The target is a PBS lyase HEAT-like repeat protein. Its binding site spans several helices rich in acidic residues, together with neighbouring loops.

Target sequence: MPDDVLRVRADGVVTGRGYVGRERAAEVAAAVPESRTRILDWLRNLSGDGDWRRFERLAGVAVHLHPEGLAPILVSVLASGEPGVNAEDLVDMLGELRASEAVEAISSLVRGRKDSDGPTYALCVKGIESLGEIGTPEANRFLKDIATSEPSAWPARLRWHAAEQLGIEDELGFDEDEVLGG

The starting design is a 64-residue minibinder with three helices: SRREERIEKMKKFVRELLKDKELTEEQVDGAVYIMRKKHPGIFNLKSIDGEELYFDLVEYLEEE

Computed backbone of the complex, before any changes:
């Protein structure tokens, strides 16, 4: 069967779904067994074509199929800055993978968006959480720099989340009701 | 890990909020995903409007 037909069939299993979890990924692998060996090439081709919606759905499948070499593909796409990329989901996936090679890309993204990601800070908070999950010395150093920075340098909410990842939020004197909106 | 602990806290919150539903584990996982998307840094559970969140999660589950 042509490889494009296999990819379209695999995508069809997850099209129209909001969440692609372990059971949905297993459904893809059952319907299209070739997914286990082909999914990284499919992701490379979709990124080359700029088809970010299909890329996002199949990346969600790939996270649960555990192919070797997934993390570098996600890092490359995240670092590209291409419009249409769902950076929130990619950052979350890289944290789930504990991808140490993603630390610089995630750190750079969080630094670049810290003053424009409010009032929700969805992207930056996910970046901080993923850095904490990765937990390398480089990631922890970046988190510590945020947590202890001057209020003019980083929003209080991001300083609190960085501190919380390191387990030092209680030592730094935050007003959690004010910072977390409670 | 802290991520695993936070995810388990969110699952417990979802099960309690939607205790009137019979949720599968996949549905719980999907509800947690939606909760994190609509309420980033969900660690501040005190500030979430429980009624609004309940409606959002029920709407998501009905679309599945």
């Amino acid at each position: 069967m042509p490889d494009d037909v296999l990819r379209v069939r695999a995508d069809g299993v997850v099209t129209g779904r909001g969440y692609v979890g372990r059971e949905r990924a297993a459904e893809v692998a059952a319907a299209v067994p070739e997914s286990r060996t082909r999914i990284l090439d499919w992701l490379r081709n979709l990124s080359g074509d700029g088809d970010w919606r299909r890329f996002e759905r199949l990346a969600g499948v790939a996270v649960h199929l555990h192919p070797e070499g997934l993390a570098p593909i996600l890092v490359s796409v995240l670092a590209s800055g291409e419009p249409g990329v769902n950076a929130e989901d990619l950052v979350d996936m890289l944290g789930e993978l504990r991808a140490s090679e993603a630390v610089e890309a995630i750190s750079s993204l969080v630094r670049g968006r810290k003053d424009s990601d409010g009032p929700t800070y969805a992207l930056c908070v996910k970046g901080i959480e993923s850095l904490g999950e990765i937990g390398t010395p480089e990631a922890n150093r970046f988190l510590k720099d945020i947590a202890t920075s001057e209020p003019s340098a980083w929003p209080a909410r991001l300083r609190w989340h960085a501190a919380e990842q390191l387990g030092i939020e209680d030592e730094l004197g935050f007003d959690e009701d004010e910072v977390l909106g409670g | 890990s802290r991520r695993e602990e936070r995810i388990e806290k969110m699952k417990k919150f979802v099960r309690e909020l939607l205790k009137d539903k019979e949720l599968t584990e996949e549905q719980v996982d999907g509800a947690v995903y939606i909760m994190r998307k609509k309420h980033p840094g969900i660690f501040n559970l005190k500030s979430i409007d429980g009624e609004e969140l309940y409606f959002d999660l029920v709407e998501y589950l009905e679309e599945e």

All structures and binding outcomes here are computed, and none is measured. Each trial makes substitutions in the template, the best binder so far, and is compared with it.

Problem: Judge the Glu4Arg variant: does binding to the target drop?

Solution: No, predicted binding climbs sharply. In the binder's first helix, Glu4 only grazes target Arg98. Arg4 forms a salt bridge with target Glu96, as does its neighbour Arg3 now. These attractions appear to outweigh the like charge of target Arg98 nearby. This variant becomes the template.

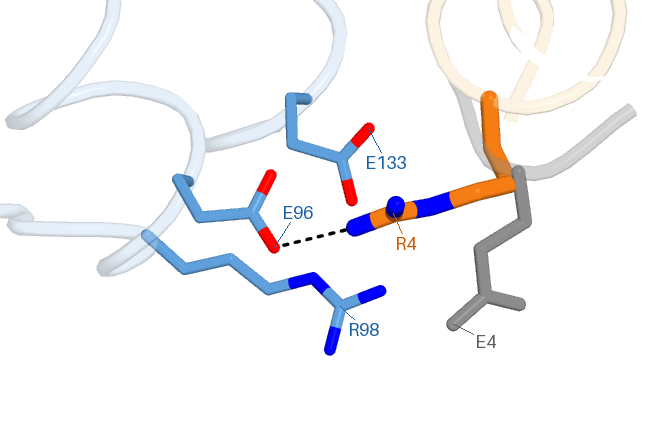
Glu4Arg is shown with target Glu96, Arg98 and Glu133, the old side chain gray, the new one orange and the target's residues blue. These views use one predicted model apiece and draw its polar contacts as dashes; the text counts only contacts that most of the models share.

Problem: Briefly, what does Arg2Tyr/Arg3Ser/Arg4Asn do to binding?

Solution: It severely impairs predicted binding. The three arginines form salt bridges with target Asp92, Glu96, Glu133, Glu164 and Glu169. With neutral replacements, the binder cannot be placed reliably, suggesting that this positive cluster anchors the first helix.

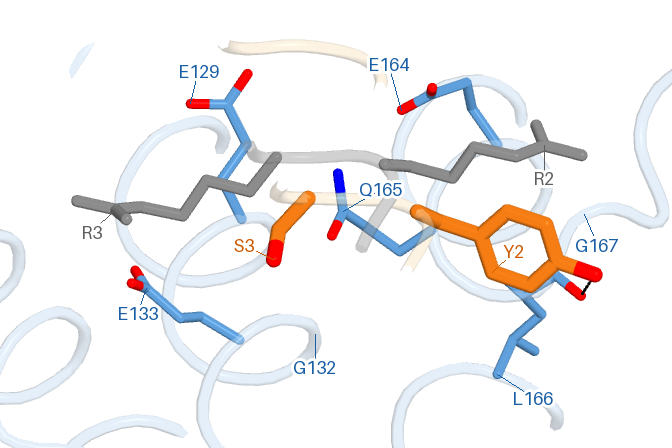
Arg2Tyr and Arg3Ser appear with target Glu129, Glu133, Glu164 and Gln165.

Problem: Does Leu17Arg/Asp29Glu/Gly30Ala help or harm binding?

Solution: Neither, really, in the prediction. Binder position 17 makes no lasting target contact either way. In the second helix, Glu29 rests against target Tyr19 as Asp29 does, and Ala30 adds a methyl group against that residue. Binder Glu26 meanwhile trades some contacts for a salt bridge with target Arg24. The template stays.

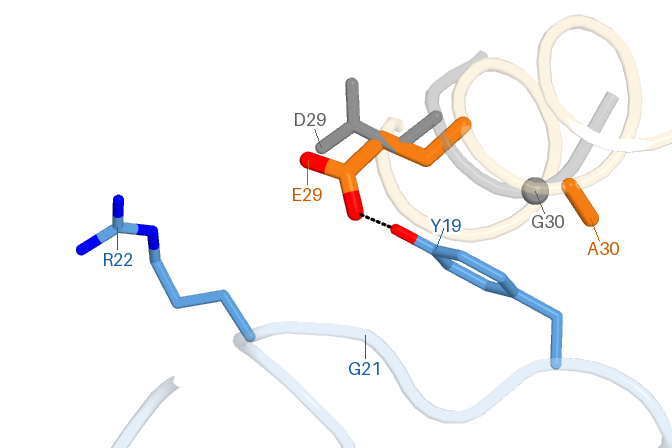
Asp29Glu and Gly30Ala are drawn with target Tyr19, Gly21 and Arg22.

Problem: What would you expect from Glu26Asp?

Solution: Expect roughly unchanged binding. In the binder's second helix, both acids lie against target Gly21 and Glu23 and hydrogen-bond to the nearby backbone. The shorter Asp26 adds a bond to the backbone of target Arg22, but remains near the like charge of target Glu23. The template is unchanged.

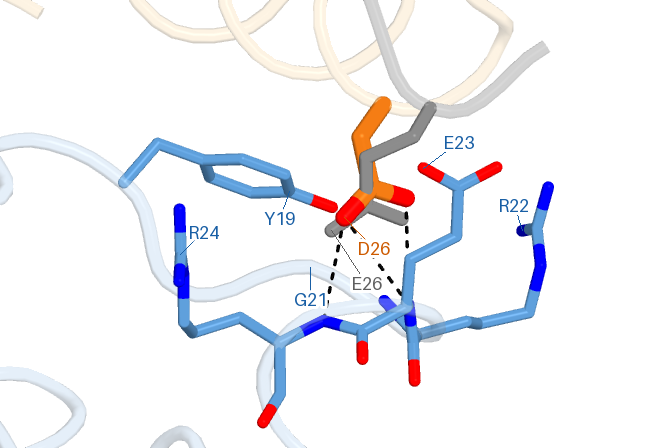
Glu26Asp is shown with target Gly21, Arg22, Glu23 and Arg24.

Problem: Could you assess whether Arg3Lys/Tyr60Phe/Glu64Gln makes a better or a worse binder?

Solution: Neither; modelled binding stays comparable. Binder Lys3 keeps the salt bridges with target Asp92 and Glu133, though not Glu96. In the third helix, Phe60 sits more snugly than tyrosine against target Gly18 and Tyr19, while terminal Gln64 loses a hydrogen bond to the target backbone. Gains and losses may cancel, and nothing is carried forward.

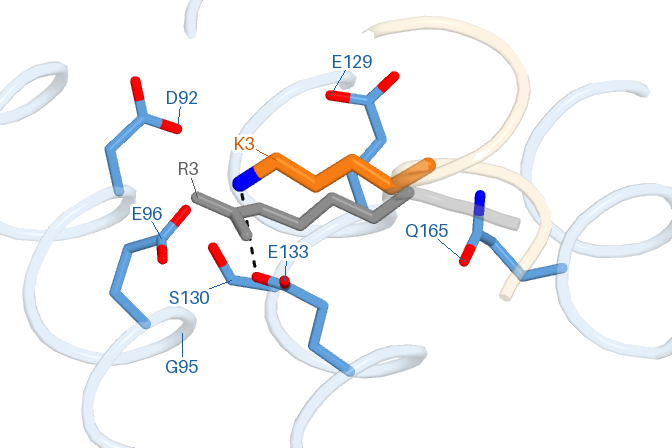
Arg3Lys appears with target Asp92, Glu96, Glu129 and Glu133.

Problem: Judge Arg3Tyr: does binding drop?

Solution: Yes, it is predicted to drop. Tyr3 still lies against target Glu129 and Glu133, but loses arginine's salt bridges with target Asp92, Glu96 and Glu133. Bulk apparently cannot replace charge in this acidic patch, so Arg3 stays.

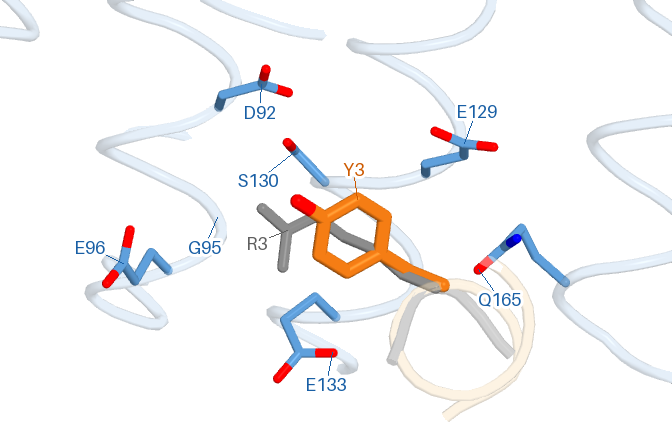
Arg3Tyr is drawn with target Asp92, Glu96, Glu129 and Glu133.

Problem: In brief, how does Arg36Asp/Pro40Tyr/Leu45Met affect binding?

Solution: It greatly impairs computed binding. In the second helix, Arg36 bridges target Asp92 and Glu129; Asp36 instead pairs with target Lys126 and lies near the like charges of Glu88 and Asp89. In the binder's loop, Tyr40 loses proline's fit against target Thr120 and Ala122, and Met45 loses leucine's faint contact. The whole binder shifts. Charge reversal is a plausible cause, but is not tested alone.

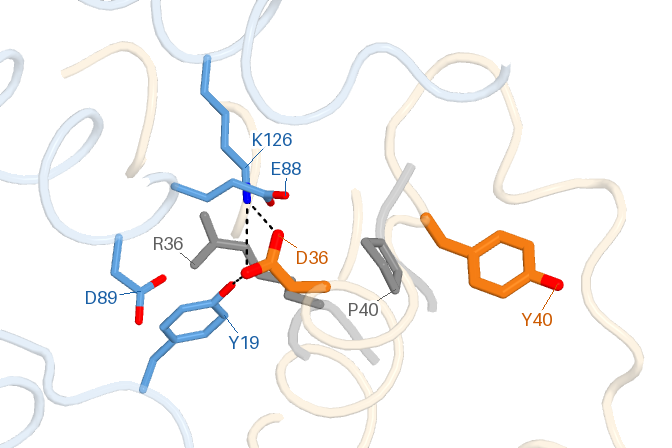
Arg36Asp and Pro40Tyr appear with target Tyr19, Glu88, Asp89 and Lys126, the old binder laid onto the new pose.

Problem: Tell me plainly, does Arg3Gln help or harm binding?

Solution: It harms predicted binding badly. Gln3 exchanges arginine's salt bridges for hydrogen bonds to target Gln165 and the backbone of Gly132, and binder Ser1 and Arg2 also lose contacts. Alongside the lysine and tyrosine variants, this suggests that position 3 needs a positive charge.

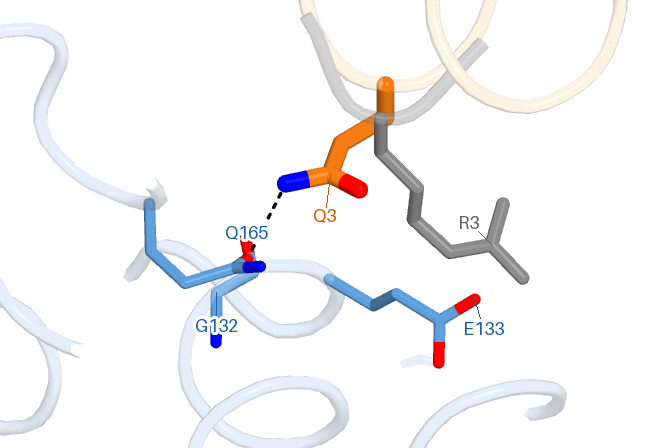
Arg3Gln is shown with target Gly132, Glu133 and Gln165, the old binder laid onto the new pose.

Problem: What would you expect if Tyr33Asn were applied?

Solution: Expect weaker binding, likely. From the second helix, Tyr33 touches target Tyr19 and hydrogen-bonds to target Asp89. Asn33 keeps only the first contact, probably because it is too short to reach the acid. The template keeps tyrosine.

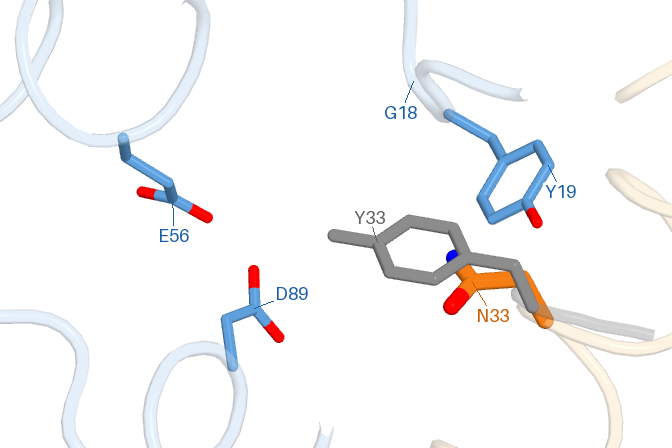
Tyr33Asn is drawn with target Tyr19 and Asp89.

Problem: Does Arg36His/Asn44Tyr make this a better or a worse binder?

Solution: A far worse binder, by prediction. His36, shorter and mostly neutral, still touches target Lys126 but loses the salt bridges with Asp92 and Glu129. In the binder's loop, Tyr44 keeps asparagine's contact with target Leu180 and adds Glu129, Trp160 and His161, while binder Arg3 and Arg6 lose salt bridges. Either substitution could be responsible, and neither is kept.

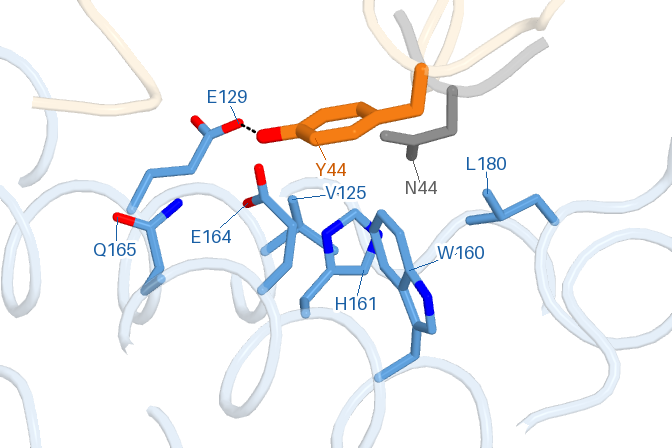
Asn44Tyr appears with target Glu129, Trp160, His161 and Leu180.

Problem: Judge the Asp29His/Tyr60Phe variant: does binding drop?

Solution: No, modelled binding climbs. His29 rests against target Tyr19 as aspartate does, and Phe60 turns tyrosine's glancing contact with target Gly18 and Tyr19 into close packing. That fit may help, as may shedding a negative charge near an acidic target. Phe60 also appears in an earlier trial without a net gain, so it cannot take the credit alone. Both substitutions enter the template.

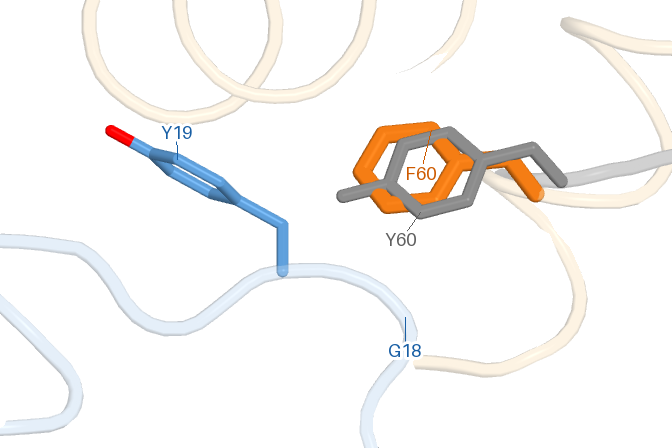
Tyr60Phe is shown with target Gly18 and Tyr19.

Problem: Briefly, what does Arg3Asp/Arg6Met/Phe43Tyr do to binding?

Solution: It sharply impairs predicted binding, leaving no dependable bound arrangement. In the template, Arg3 pairs with target Asp92 and Glu96, and binder Arg6 with target Glu129 and Glu164; the binder's loop residue Phe43 touches target Val125 and His161. Reversing one charge and removing another probably undermines the first helix's hold, though the added hydroxyl's part is unknown.

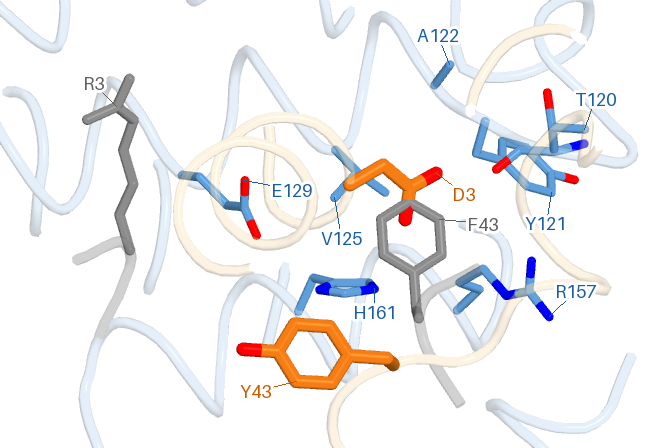
Arg3Asp and Phe43Tyr appear with target Val125, Glu129 and His161, the variant laid onto the template's pose.

Problem: Plainly, does Glu26Asn/Tyr33Phe/Phe60Leu help or harm?

Solution: It harms computed binding greatly, and the binder's placement becomes uncertain. Asn26 removes the carboxylate that bonds to the backbone of target Arg22 and Glu23. Phe33 lacks the hydroxyl that reaches target Asp89, and binder Leu60 lacks the ring that lies against target Gly18 and Tyr19. Their effects cannot be separated, and the template stands.

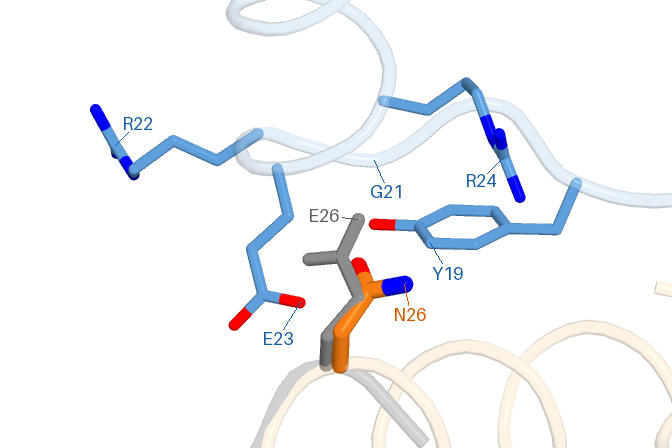
Glu26Asn is drawn with target Gly21, Arg22, Glu23 and Arg24.

Problem: What would you expect from Glu26Asp/Phe43Val/Glu64Gln?

Solution: Expect stronger binding, probably. Asp26 keeps glutamate's hydrogen bonds and also nestles against target Arg22. Val43 meets target Trp160 and Leu180 instead of Val125 and His161. Binder Gln64 trades a salt bridge with target Arg24 for hydrogen bonds with Arg17, Gly18 and Tyr19. Earlier variants carrying Asp26 or Gln64 hold level, so the gain may come from Val43, the combination or the changed template. All three are carried forward.

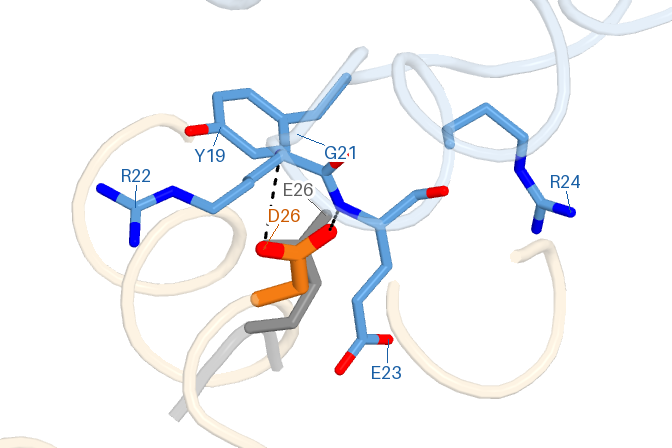
Glu26Asp appears with target Tyr19, Gly21, Arg22 and Glu23.

Problem: Could you assess whether Arg6Lys/Pro40Gln gives a better or a worse binder?

Solution: A worse binder, as modelled. Lys6 preserves the salt bridges with target Glu129 and Glu164, although binder Arg2 loses its own with the latter. Gln40 gives up proline's contact with target Thr120 and Ala122 and merely brushes Arg157. A looser loop, disturbed charge pairing or both could explain the loss. Neither substitution is kept.

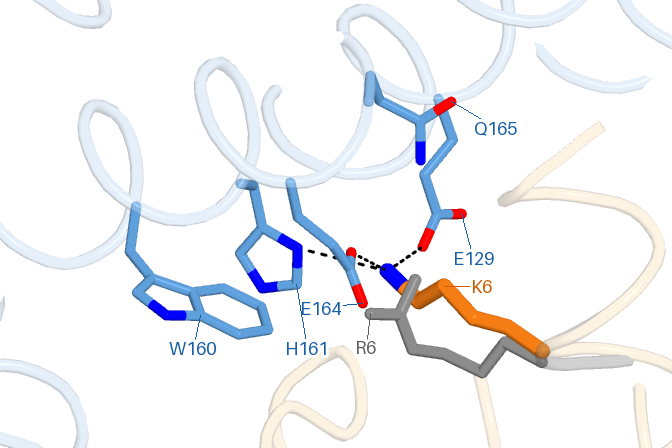
Arg6Lys is shown with target Glu129, His161 and Glu164.

The best design overall carries Glu4Arg/Glu26Asp/Asp29His/Phe43Val/Tyr60Phe/Glu64Gln and is predicted to bind far better than the start.

Final sequence: SRRRERIEKMKKFVRELLKDKELTEDQVHGAVYIMRKKHPGIVNLKSIDGEELYFDLVEFLEEQ

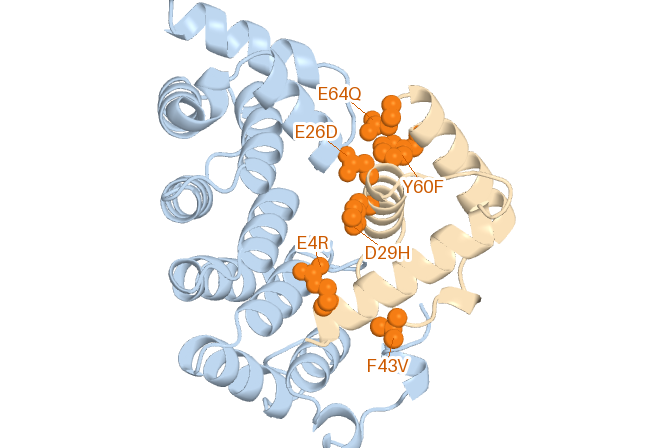
The final complex shows the target in pale blue and the binder in pale orange, with side chains that differ from the start as orange spheres.

Against this target, the predictions favor positive side chains facing the acidic helices: arginines at binder positions 2, 3, 4, 6 and 36. Single substitutions support this at positions 3 and 4; elsewhere the evidence comes from combinations. They also favor Tyr33, long enough to touch target Tyr19 while bonding to Asp89.

Around target Arg17 to Glu23, the preferred binder combination offers a short acid at 26, histidine at 29, phenylalanine at 60 and a hydrogen-bonding glutamine at 64. In the binder's loop, compact nonpolar Pro40 and Val43 supply packing. The predictions argue against neutral or acidic replacements for the arginines, shortening Tyr33, and combinations that replace Pro40.